# Tuning a nanobody against Excinuclease ABC subunit A

The target is Excinuclease ABC subunit A: MYDAHAAIERGLSEGILDGSVSFYFGDSEHPEVLEKMGPVQSNKKTNAFNKTDAEACEWAFLGAMKALQARAKQAGANAVINIKSNYRNKEVSDNNRFECGAGTLMAGTAIKGTLAKIR

The starting nanobody, numbered sequentially along its chain: EVQLVESGGGQVETGGSLRLSCQASGSLSSFRLMAWFRQRPGKEREFVATIRIRDDETTYGSSVKGRFTISRDNAKSTVYLQMNSLKPEDTAVYYCYAYSNGDRSWGQGTQVTVSS

This is the structural model for those sequences.
């Protein structure tokens, strides 16, 4: 399990995430939901060569989060709520962390949640 | 609810300097990251600078690195953006941003206009 919020900090500071979409993990408190706009998920892999497991997993996770951000923007959503890991089709819910698998050559993660417009 | 209020925008000639301020309604220590973003005319909002609250580690967009400096004053609950050697391309609405464990807050923005 890896720190999701530290990865999001990195994504914001690198311009991978643009701050237009809020991300709420597990059952974390969030503003009032005005409209649920359906499920969303993304599975991403990245090269693990010459990277620590944590670095590789962070990049895979940020790739997935960028995809969720793009899907939210396309749908007119401003948030993704109830985010959980779905790595290898096993759902893991944690308010602050994500699951990732790192092998010798590749790291991979799977993230799912609900697109929403929040107040 | 945390509010962020920017100030210090205005009109300046090419080569000039401005300092933007962003005052938070609560302690800065409640955030993980504070940042400045900007939206240039006809463009999407883009990253300018970040400061990590726990240790003051900073990052900058490539177009502003070496010219802009982000800093903070905890006692005043304020984050600053010192903008030097301004260019017409820096003309934008500048937004203060705060991130904490999924939550994010935006300021209302302050206009910076750099004339030729």
């Amino acid at each position: 399990m890896y720190d999701a919020h530290a990865a999001i900090e990195r994504g914001l500071s690198e311009g991978i995430l643009d701050g237009s979409v809020s991300f709420y993990f597990g059952d974390s408190e969030h503003p009032e939901v005005l409209e649920k706009m359906g499920p969303v998920q993304s599975n991403k892999k990245t090269n693990a060569f010459n990277k620590t497991d944590a670095e590789a997993c962070e990049w895979a996770f940020l790739g997935a989060m960028k995809a969720l951000q793009a899907r939210a923007k396309q749908a007119g959503a401003n948030a993704v709520i109830n985010i959980k890991s779905n790595y290898r089709n096993k759902e893991v819910s944690d308010n602050n962390r994500f699951e990732c698998g790192a092998g010798t050559l590749m790291a991979g993660t799977a993230i799912k949640g609900t697109l929403a417009k929040i107040r | 609810e945390v509010q962020l209020v920017e100030s210090g925008g205005g009109q300046v000639e090419t080569g000039g300097s401005l300092r933007l301020s962003c005052q938070a309604s609560g302690s800065l220590s409640s955030f993980r990251l504070m940042a400045w973003f900007r939206q240039r005319p006809g463009k999407e909002r883009e990253f300018v600078a970040t400061i990590r609250i726990r240790d003051d580690e900073t990052t900058y967009g490539s177009s502003v690195k070496g010219r802009f400096t982000i800093s903070r004053d905890n006692a005043k609950s304020t984050v600053y953006l010192q903008m030097n050697s301004l260019k017409p391309e820096d003309t934008a609405v500048y937004y203060c941003y705060a991130y904490s464990n999924g939550d994010r807050s935006w300021g209302q923005g302050t206009q910076v206009t750099v004339s030729s």

Every structure and binding outcome here comes from prediction, and none from measurement.

## Leu33Tyr

Problem: What does Leu33Tyr, in the binder's CDR1, do to predicted affinity?

Solution: It reduces predicted affinity sharply, so the starting design remains the current lead. Leu33 rests against Glu9 and Leu12 on a target helix. Tyrosine is bulkier and may fit poorly in these particular surroundings, but the mutant cannot be placed reliably, so no contacts reveal the cause.

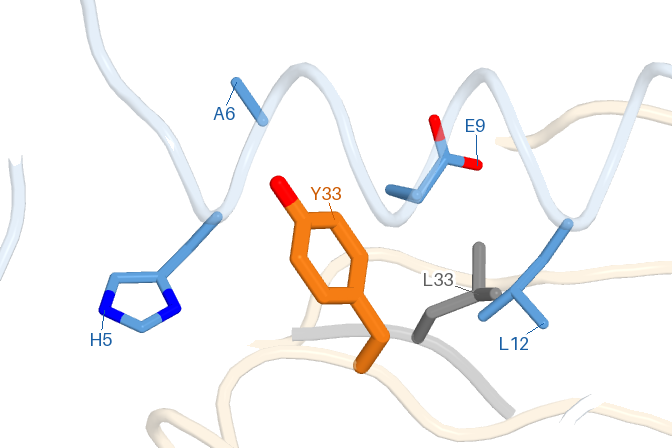
Leu33Tyr, with the old side chain gray, the new one orange, and target His5, Ala6, Glu9 and Leu12 blue. Each close-up shows one of several predicted models, with close polar atoms joined by dashes; the description keeps to bonds found in a majority of the models.

## Tyr99Asp and Gly102Ala

Problem: Might a CDR3 mutant with Tyr99Asp and Gly102Ala be expected to bind more poorly?

Solution: Yes, far poorer binding is expected. In the current lead, Tyr99 touches target Ile8 and Leu12, and both it and the Gly102 backbone hydrogen-bond to target His5. The mutant has no dependable pose. A short, charged aspartate probably covers that hydrophobic surface badly, though the alanine may contribute.

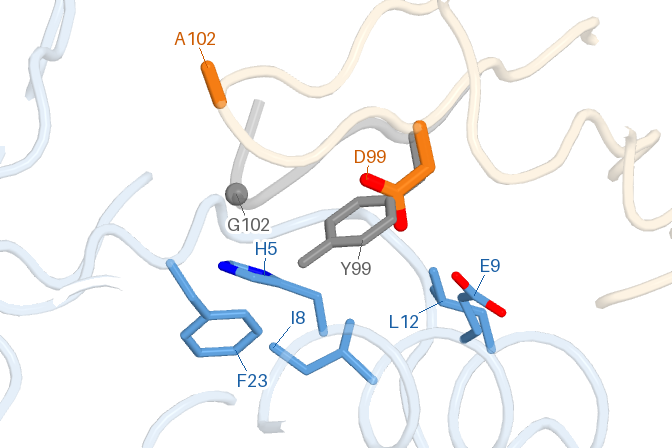
Tyr99Asp and Gly102Ala laid onto the earlier pose, with target His5, Ile8 and Leu12.

## Thr50Ser and Gly102Leu

Problem: Thr50Ser in CDR2 with Gly102Leu in CDR3: good idea or bad?

Solution: Good idea: predicted affinity rises, and this becomes the current lead. Ser50 only grazes target Ser13, which threonine pressed against, and Leu102 gives up the backbone bond to target His5. Binder Tyr99 shifts from target Leu12 toward His5, while binder Arg104 gains contact with target Tyr24 and a bond to the Phe23 backbone. With mixed gains and losses, neither change can be credited alone.

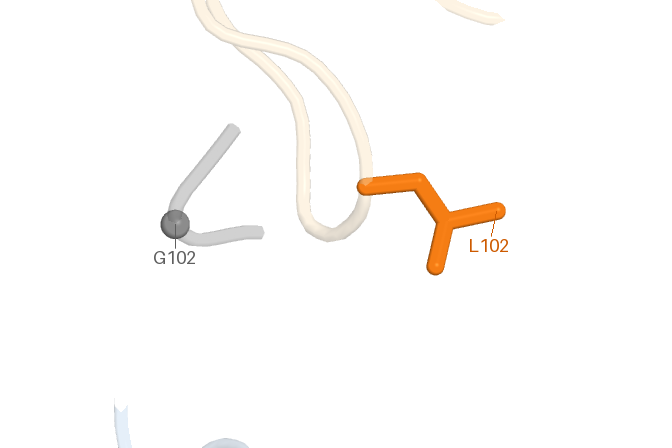
Gly102Leu, with the old binder laid onto the new pose and no target residue near enough to draw.

## Thr59Leu, Ser100His and Arg104Lys

Problem: What do Thr59Leu in CDR2 and Ser100His and Arg104Lys in CDR3 do to predicted affinity?

Solution: They reduce it greatly in the prediction, leaving the pose uncertain. Thr59 had touched target Ser13, and Ser100 had skimmed target His5. Lysine keeps the charge of Arg104 but may not reproduce its contacts with target Phe23 and Tyr24. Any of the three could be responsible.

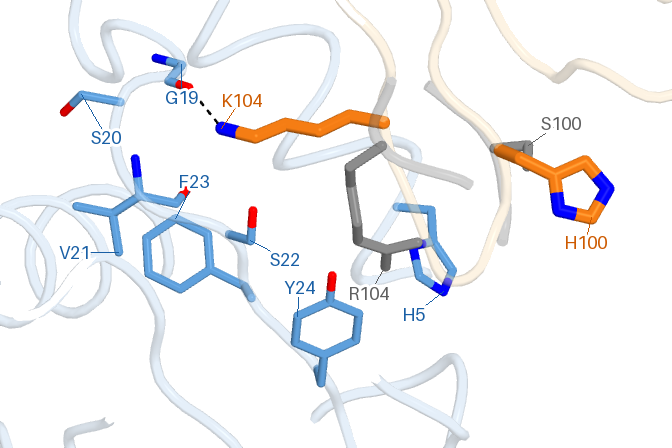
Arg104Lys and Ser100His, with target His5, Ser22, Phe23 and Tyr24.

## Leu33Tyr, Asp103Pro and Arg104His

Problem: Might Leu33Tyr, with Asp103Pro and Arg104His in CDR3, be expected to weaken binding?

Solution: No; this mutant is predicted to bind better and becomes the current lead. Tyr33 keeps leucine's contacts with target Glu9 and Leu12 and adds a hydrogen bond to Ser13. On the target strand, Pro103 lies against Tyr24, where aspartate had no lasting partner, and His104 hydrogen-bonds to Ser22, replacing arginine's contacts. In the framework, Trp106 gains a bond to the target Gly19 backbone, while Glu44 loses its salt bridge to target Lys73.

Leu33Tyr alone fares badly in the starting design, so its value apparently depends on the rest of the binder.

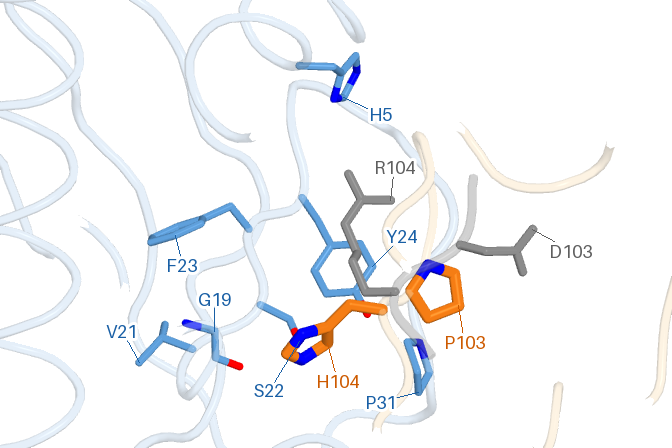
Arg104His and Asp103Pro, with target Gly19, Val21, Ser22 and Tyr24.

## Tyr33Phe

Problem: Is Tyr33Phe a good idea or a bad one for binding?

Solution: A bad one; predicted binding drops. The ring still meets target Glu9 and Leu12, but without the hydroxyl it cannot bond to Ser13. Target Glu9 also loses its salt bridge with binder Arg32 and its contact with binder Tyr99. The hydroxyl may help seat the nanobody on the helix.

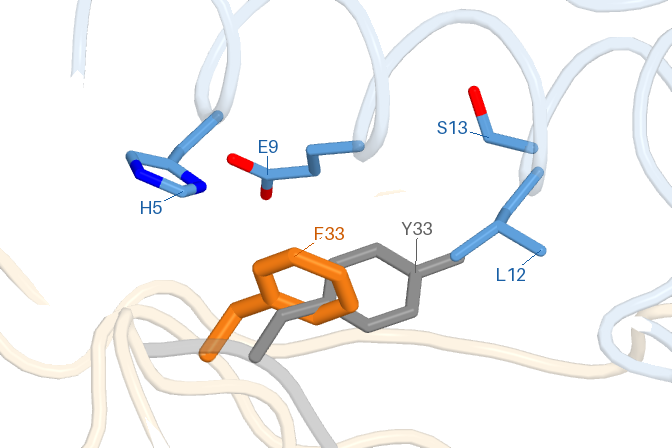
Tyr33Phe, with target His5, Glu9, Leu12 and Ser13.

## Arg32Pro

Problem: How does Arg32Pro, in CDR1, affect modelled affinity?

Solution: Modelled affinity falls steeply, and no convincing complex emerges. Arg32 forms salt bridges with target Asp3 and Glu9 and lies against His5. Proline offers neither the charge nor the reach for this acidic patch, and it may also distort the loop.

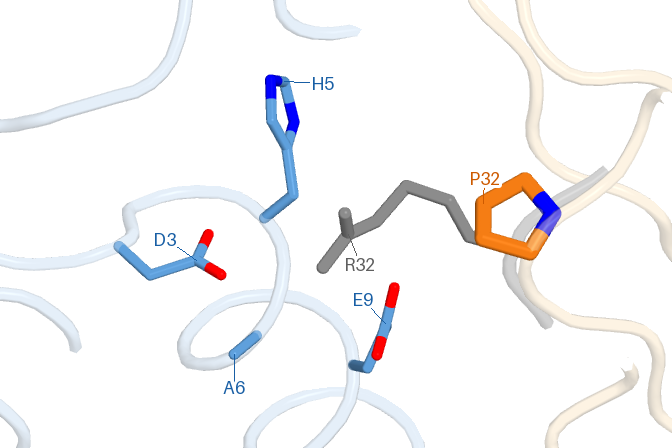
Arg32Pro laid onto the earlier pose, with target Asp3, His5 and Glu9.

## Ser50Gly, Tyr97Arg and Pro103Ile

Problem: Is poorer binding expected from Ser50Gly, Tyr97Arg and Pro103Ile together?

Solution: Yes, much poorer binding is expected, with no trustworthy pose. In the current lead, Ser50 hydrogen-bonds to target Ser13, Tyr97 in CDR3 covers target Leu12, and Pro103 meets target Tyr24. Putting a charge beside that leucine is plausibly costly, as is losing the serine hydroxyl, but the effects cannot be separated.

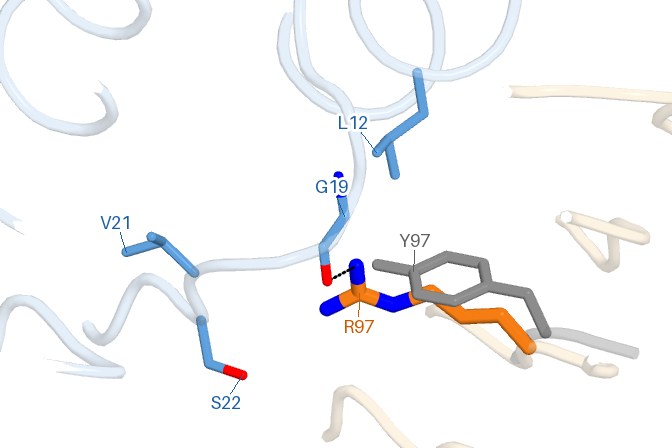
Tyr97Arg, with target Leu12, Gly19, Val21 and Ser22.

## Tyr33Arg, Thr59Tyr and Tyr99Arg

Problem: Tyr33Arg, Thr59Tyr and Tyr99Arg: good or bad for binding?

Solution: Bad; predicted binding drops heavily, and the nanobody sits differently. Arg33 now touches target Ser13 and Glu14, and Tyr59 meets target Gly15. Arg99 leaves target His5, Ile8 and Glu9 for a salt bridge with Glu58, close to the like charge of target Arg10. These contacts seem a poor exchange for two aromatic rings on the helix.

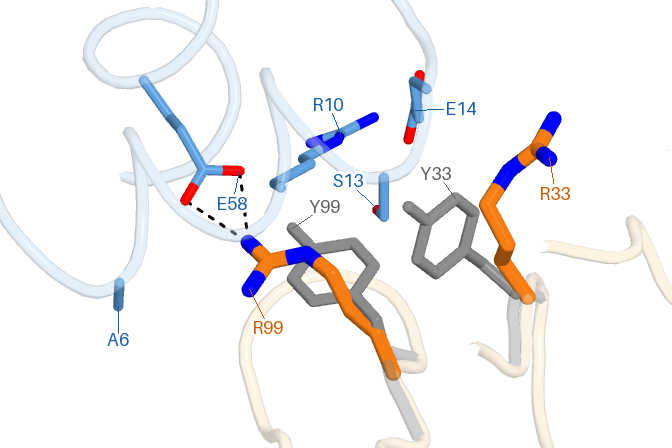
Tyr99Arg and Tyr33Arg, the old binder laid onto the new pose, with target Arg10, Ser13, Glu14 and Glu58.

## Arg32Ile

Problem: What does Arg32Ile do to computed affinity?

Solution: Computed affinity is greatly reduced, and the binder's placement becomes unclear. Isoleucine is easier on a backbone than proline, yet it too cannot form salt bridges with target Asp3 and Glu9. The two results together suggest that arginine's long, positive side chain is what matters.

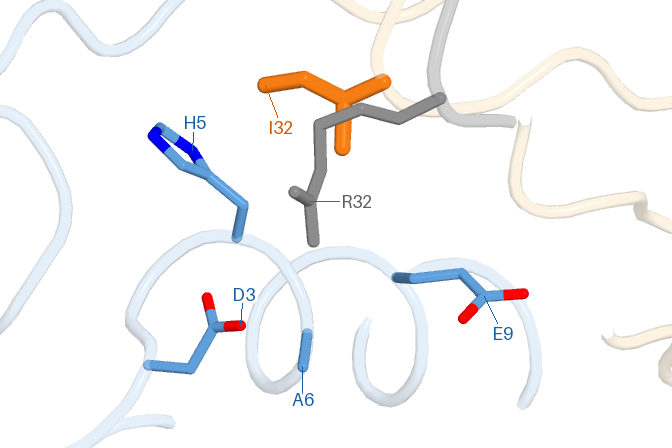
Arg32Ile, with target Asp3, His5, Ala6 and Glu9.

## Tyr33Met, Ser50Tyr and Tyr99Gln

Problem: Might the Tyr33Met, Ser50Tyr and Tyr99Gln mutant be expected to bind more poorly?

Solution: Yes, far weaker binding is predicted, without a reliable pose. Flexible chains replace the two rings that line the target helix from His5 to Ser13, and a large ring replaces the small serine bonded to target Ser13. Lost packing and crowding are both possible causes.

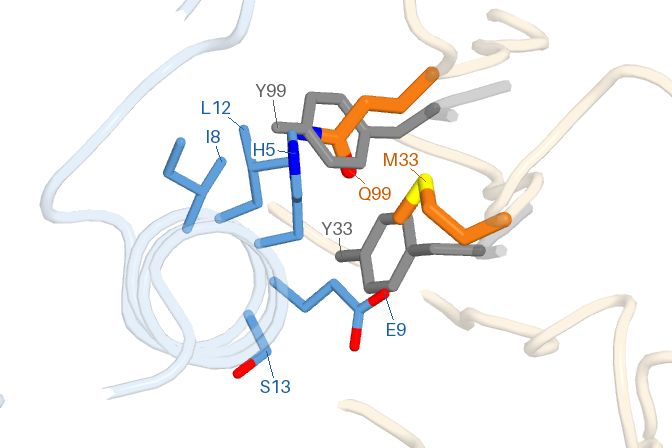
Tyr99Gln and Tyr33Met, with target His5, Ile8, Glu9, Leu12 and Ser13.

## Leu102Phe

Problem: Leu102Phe: good idea or bad idea for binding?

Solution: Neither, really. Predicted binding holds about steady, and the change is not kept. Leu102 has no consistent partner, and phenylalanine merely brushes target Tyr24, so the larger hydrophobic group appears to find little to grip.

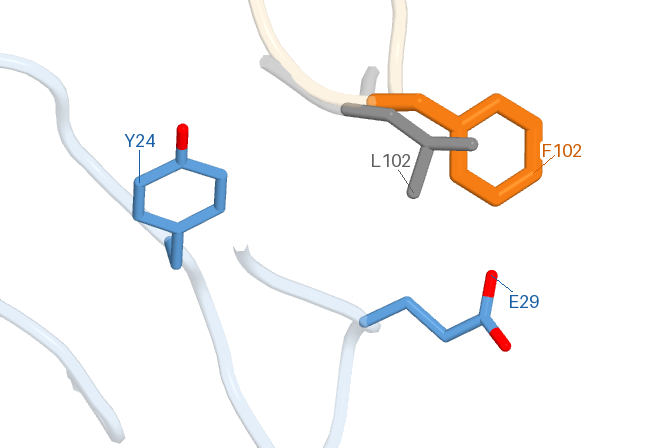
Leu102Phe, with target Tyr24 and Glu29.

## Leu102Gly

Problem: What does Leu102Gly, restoring the starting residue, do to predicted affinity?

Solution: It raises predicted affinity greatly, making this the current lead. Gly102 itself only skims target His5 and the strand from Ser22 to Tyr24. However, binder His104 gains contact with target Val21, and framework Arg45 bonds to the target Asp18 backbone. Glycine's small size or flexibility may let CDR3 settle more closely.

Leucine had arrived alongside Thr50Ser in an improved mutant, a reminder that a successful combination can carry a residue worth revisiting.

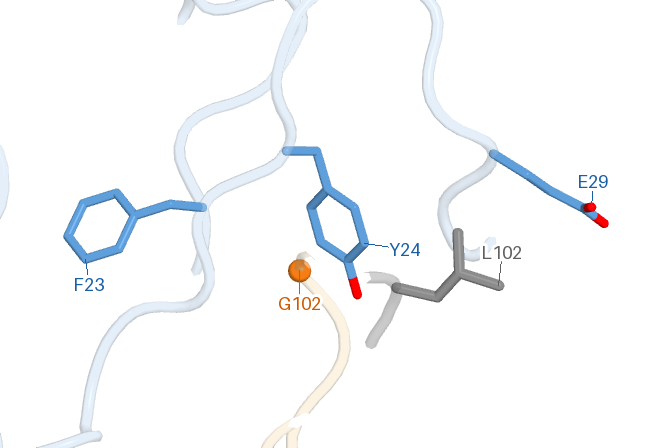
Leu102Gly, with target Phe23, Tyr24 and Glu29.

## Tyr33Glu, Arg52Trp and Tyr99Arg

Problem: Should we expect weaker binding from Tyr33Glu, Arg52Trp and Tyr99Arg?

Solution: Yes, far weaker binding is expected, and the pose is unresolved. Arg52 in CDR2 has no regular target contact to lose, whereas both tyrosines grip the helix. Their removal is the likelier cause, and Glu33 might also repel target Glu9, though no change is isolated.

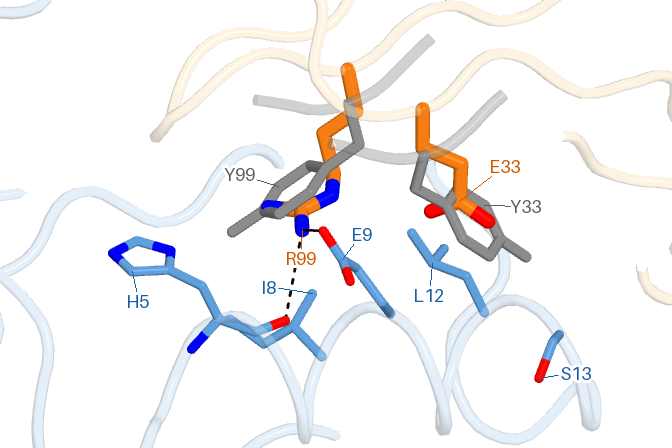
Tyr99Arg and Tyr33Glu, with target His5, Ile8, Glu9, Leu12 and Ser13.

## Tyr33Lys

Problem: Is Tyr33Lys a good or bad idea for binding?

Solution: Bad; modelled binding drops sharply. Lysine touches target Glu9 without forming a salt bridge, and it loses tyrosine's contact with Leu12 and its bonds to the Ser13 side chain and backbone. Binder Ser50 and Arg45 lose their hydrogen bonds to the target too. A nearby opposite charge seems no substitute for the ring and hydroxyl.

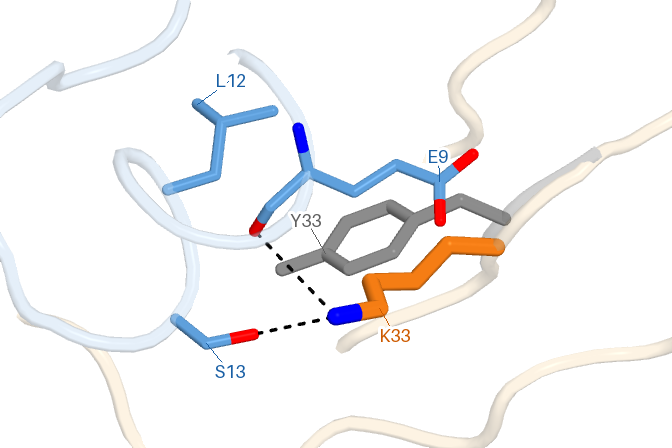
Tyr33Lys, with target Glu9, Leu12 and Ser13.

## Gly102Asn

Problem: How does predicted affinity respond to Gly102Asn?

Solution: Predicted affinity falls. Asparagine makes only glancing contact with target Ser28 and Glu29. The Arg45 and His104 contacts that the binder gained with glycine disappear, as does the one between binder Tyr97 and target Gly19. This supports the inference that a side chain here hinders a close fit.

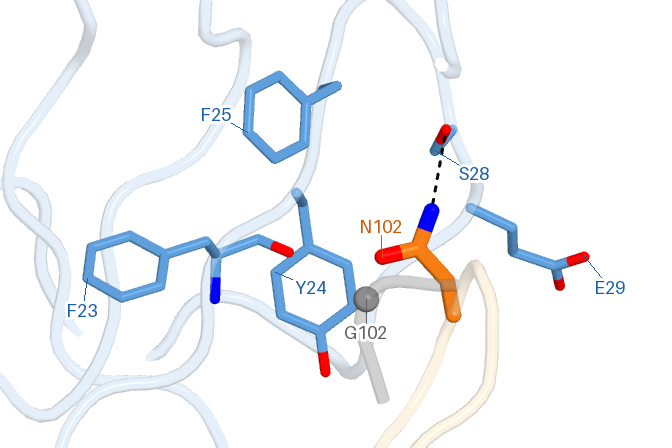
Gly102Asn, with target Phe23, Tyr24, Ser28 and Glu29.

## Tyr99Arg and Asn101Gln

Problem: Might Tyr99Arg with Asn101Gln, both in CDR3, be expected to bind more poorly?

Solution: Yes, much poorer binding is predicted, with no credible pose. Both original residues touch target His5, and Tyr99 also hydrogen-bonds to it while covering Ile8 and Glu9. Arginine probably cannot match the ring's fit, although the longer glutamine may share the blame.

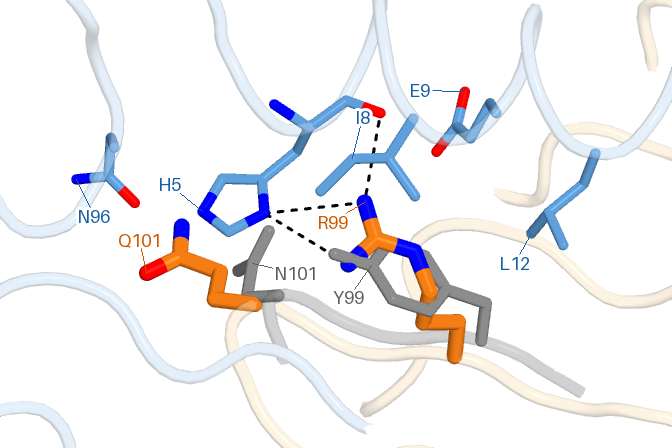
Tyr99Arg and Asn101Gln, with target His5, Ile8, Glu9 and Asn96.

## Arg52Tyr, Tyr99Val and Pro103Ile

Problem: Arg52Tyr, Tyr99Val and Pro103Ile: good idea or bad?

Solution: Bad idea; computed binding drops steeply, and the complex cannot be modelled with confidence. Valine is hydrophobic but lacks tyrosine's reach and its hydrogen bond to target His5. Isoleucine removes proline's rigidity beside target Tyr24. Either could matter, and an effect of Arg52Tyr cannot be excluded.

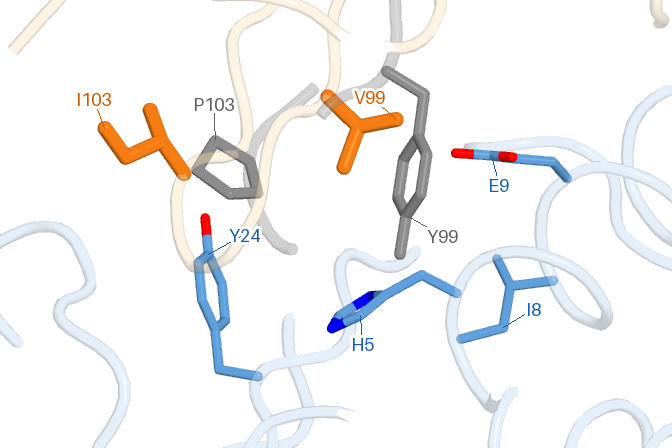
Tyr99Val and Pro103Ile, with target His5, Ile8, Glu9 and Tyr24.

## Asn101Ser

Problem: What does Asn101Ser do to predicted affinity?

Solution: It leaves predicted affinity about the same, and the current lead keeps Asn101. Serine rests against target His5 as asparagine does, suggesting that this contact does not require the amide.

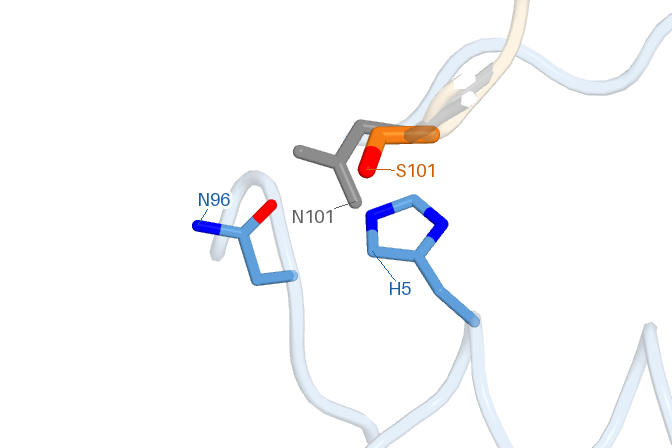
Asn101Ser, with target His5 and Asn96.

## Leu33Tyr, Thr50Ser, Asp103Pro and Arg104His together

The best design overall is the mutant made by Leu102Gly. It differs from the start by these four changes and is predicted to bind far better, with a confidently modelled interface.

Its sequence: EVQLVESGGGQVETGGSLRLSCQASGSLSSFRYMAWFRQRPGKEREFVASIRIRDDETTYGSSVKGRFTISRDNAKSTVYLQMNSLKPEDTAVYYCYAYSNGPHSWGQGTQVTVSS

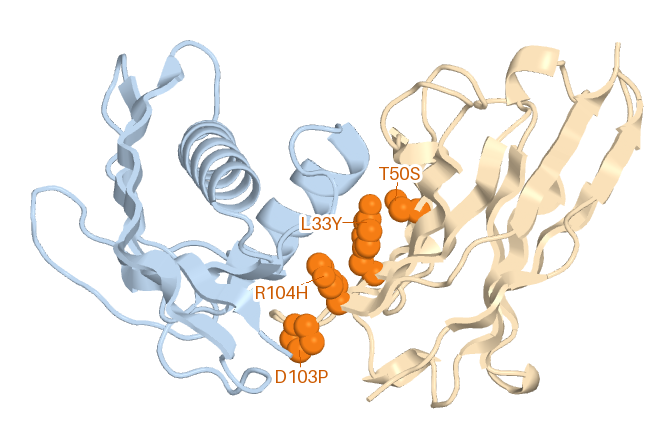
The whole final complex, with the target pale blue, the binder pale orange and the side chains that differ from the start as orange spheres.

The predictions favor a binder that covers the target helix from His5 to Ser13 and reaches the neighboring loop and strand. On the helix, they favor a long positive side chain, Arg32, for target Asp3 and Glu9, and tyrosine at binder position 33, its ring on target Glu9 and Leu12 and its hydroxyl at Ser13. Binder Tyr99, Tyr97 and the small, polar Ser50 complete this face, though they are only ever changed in combinations.

Along the strand, the favored binder has glycine at 102, followed by rigid Pro103 against target Tyr24 and the His104 ring against target Val21 and Ser22; the separate worth of those last two is unknown. Framework Arg45 and Trp106 bond to the target loop's backbone, and binder position 101 accepts either asparagine or serine.

The predictions argue against removing the charge at binder position 32, losing the hydroxyl or introducing a charge at 33, replacing the ring at 99, and adding bulk at 102.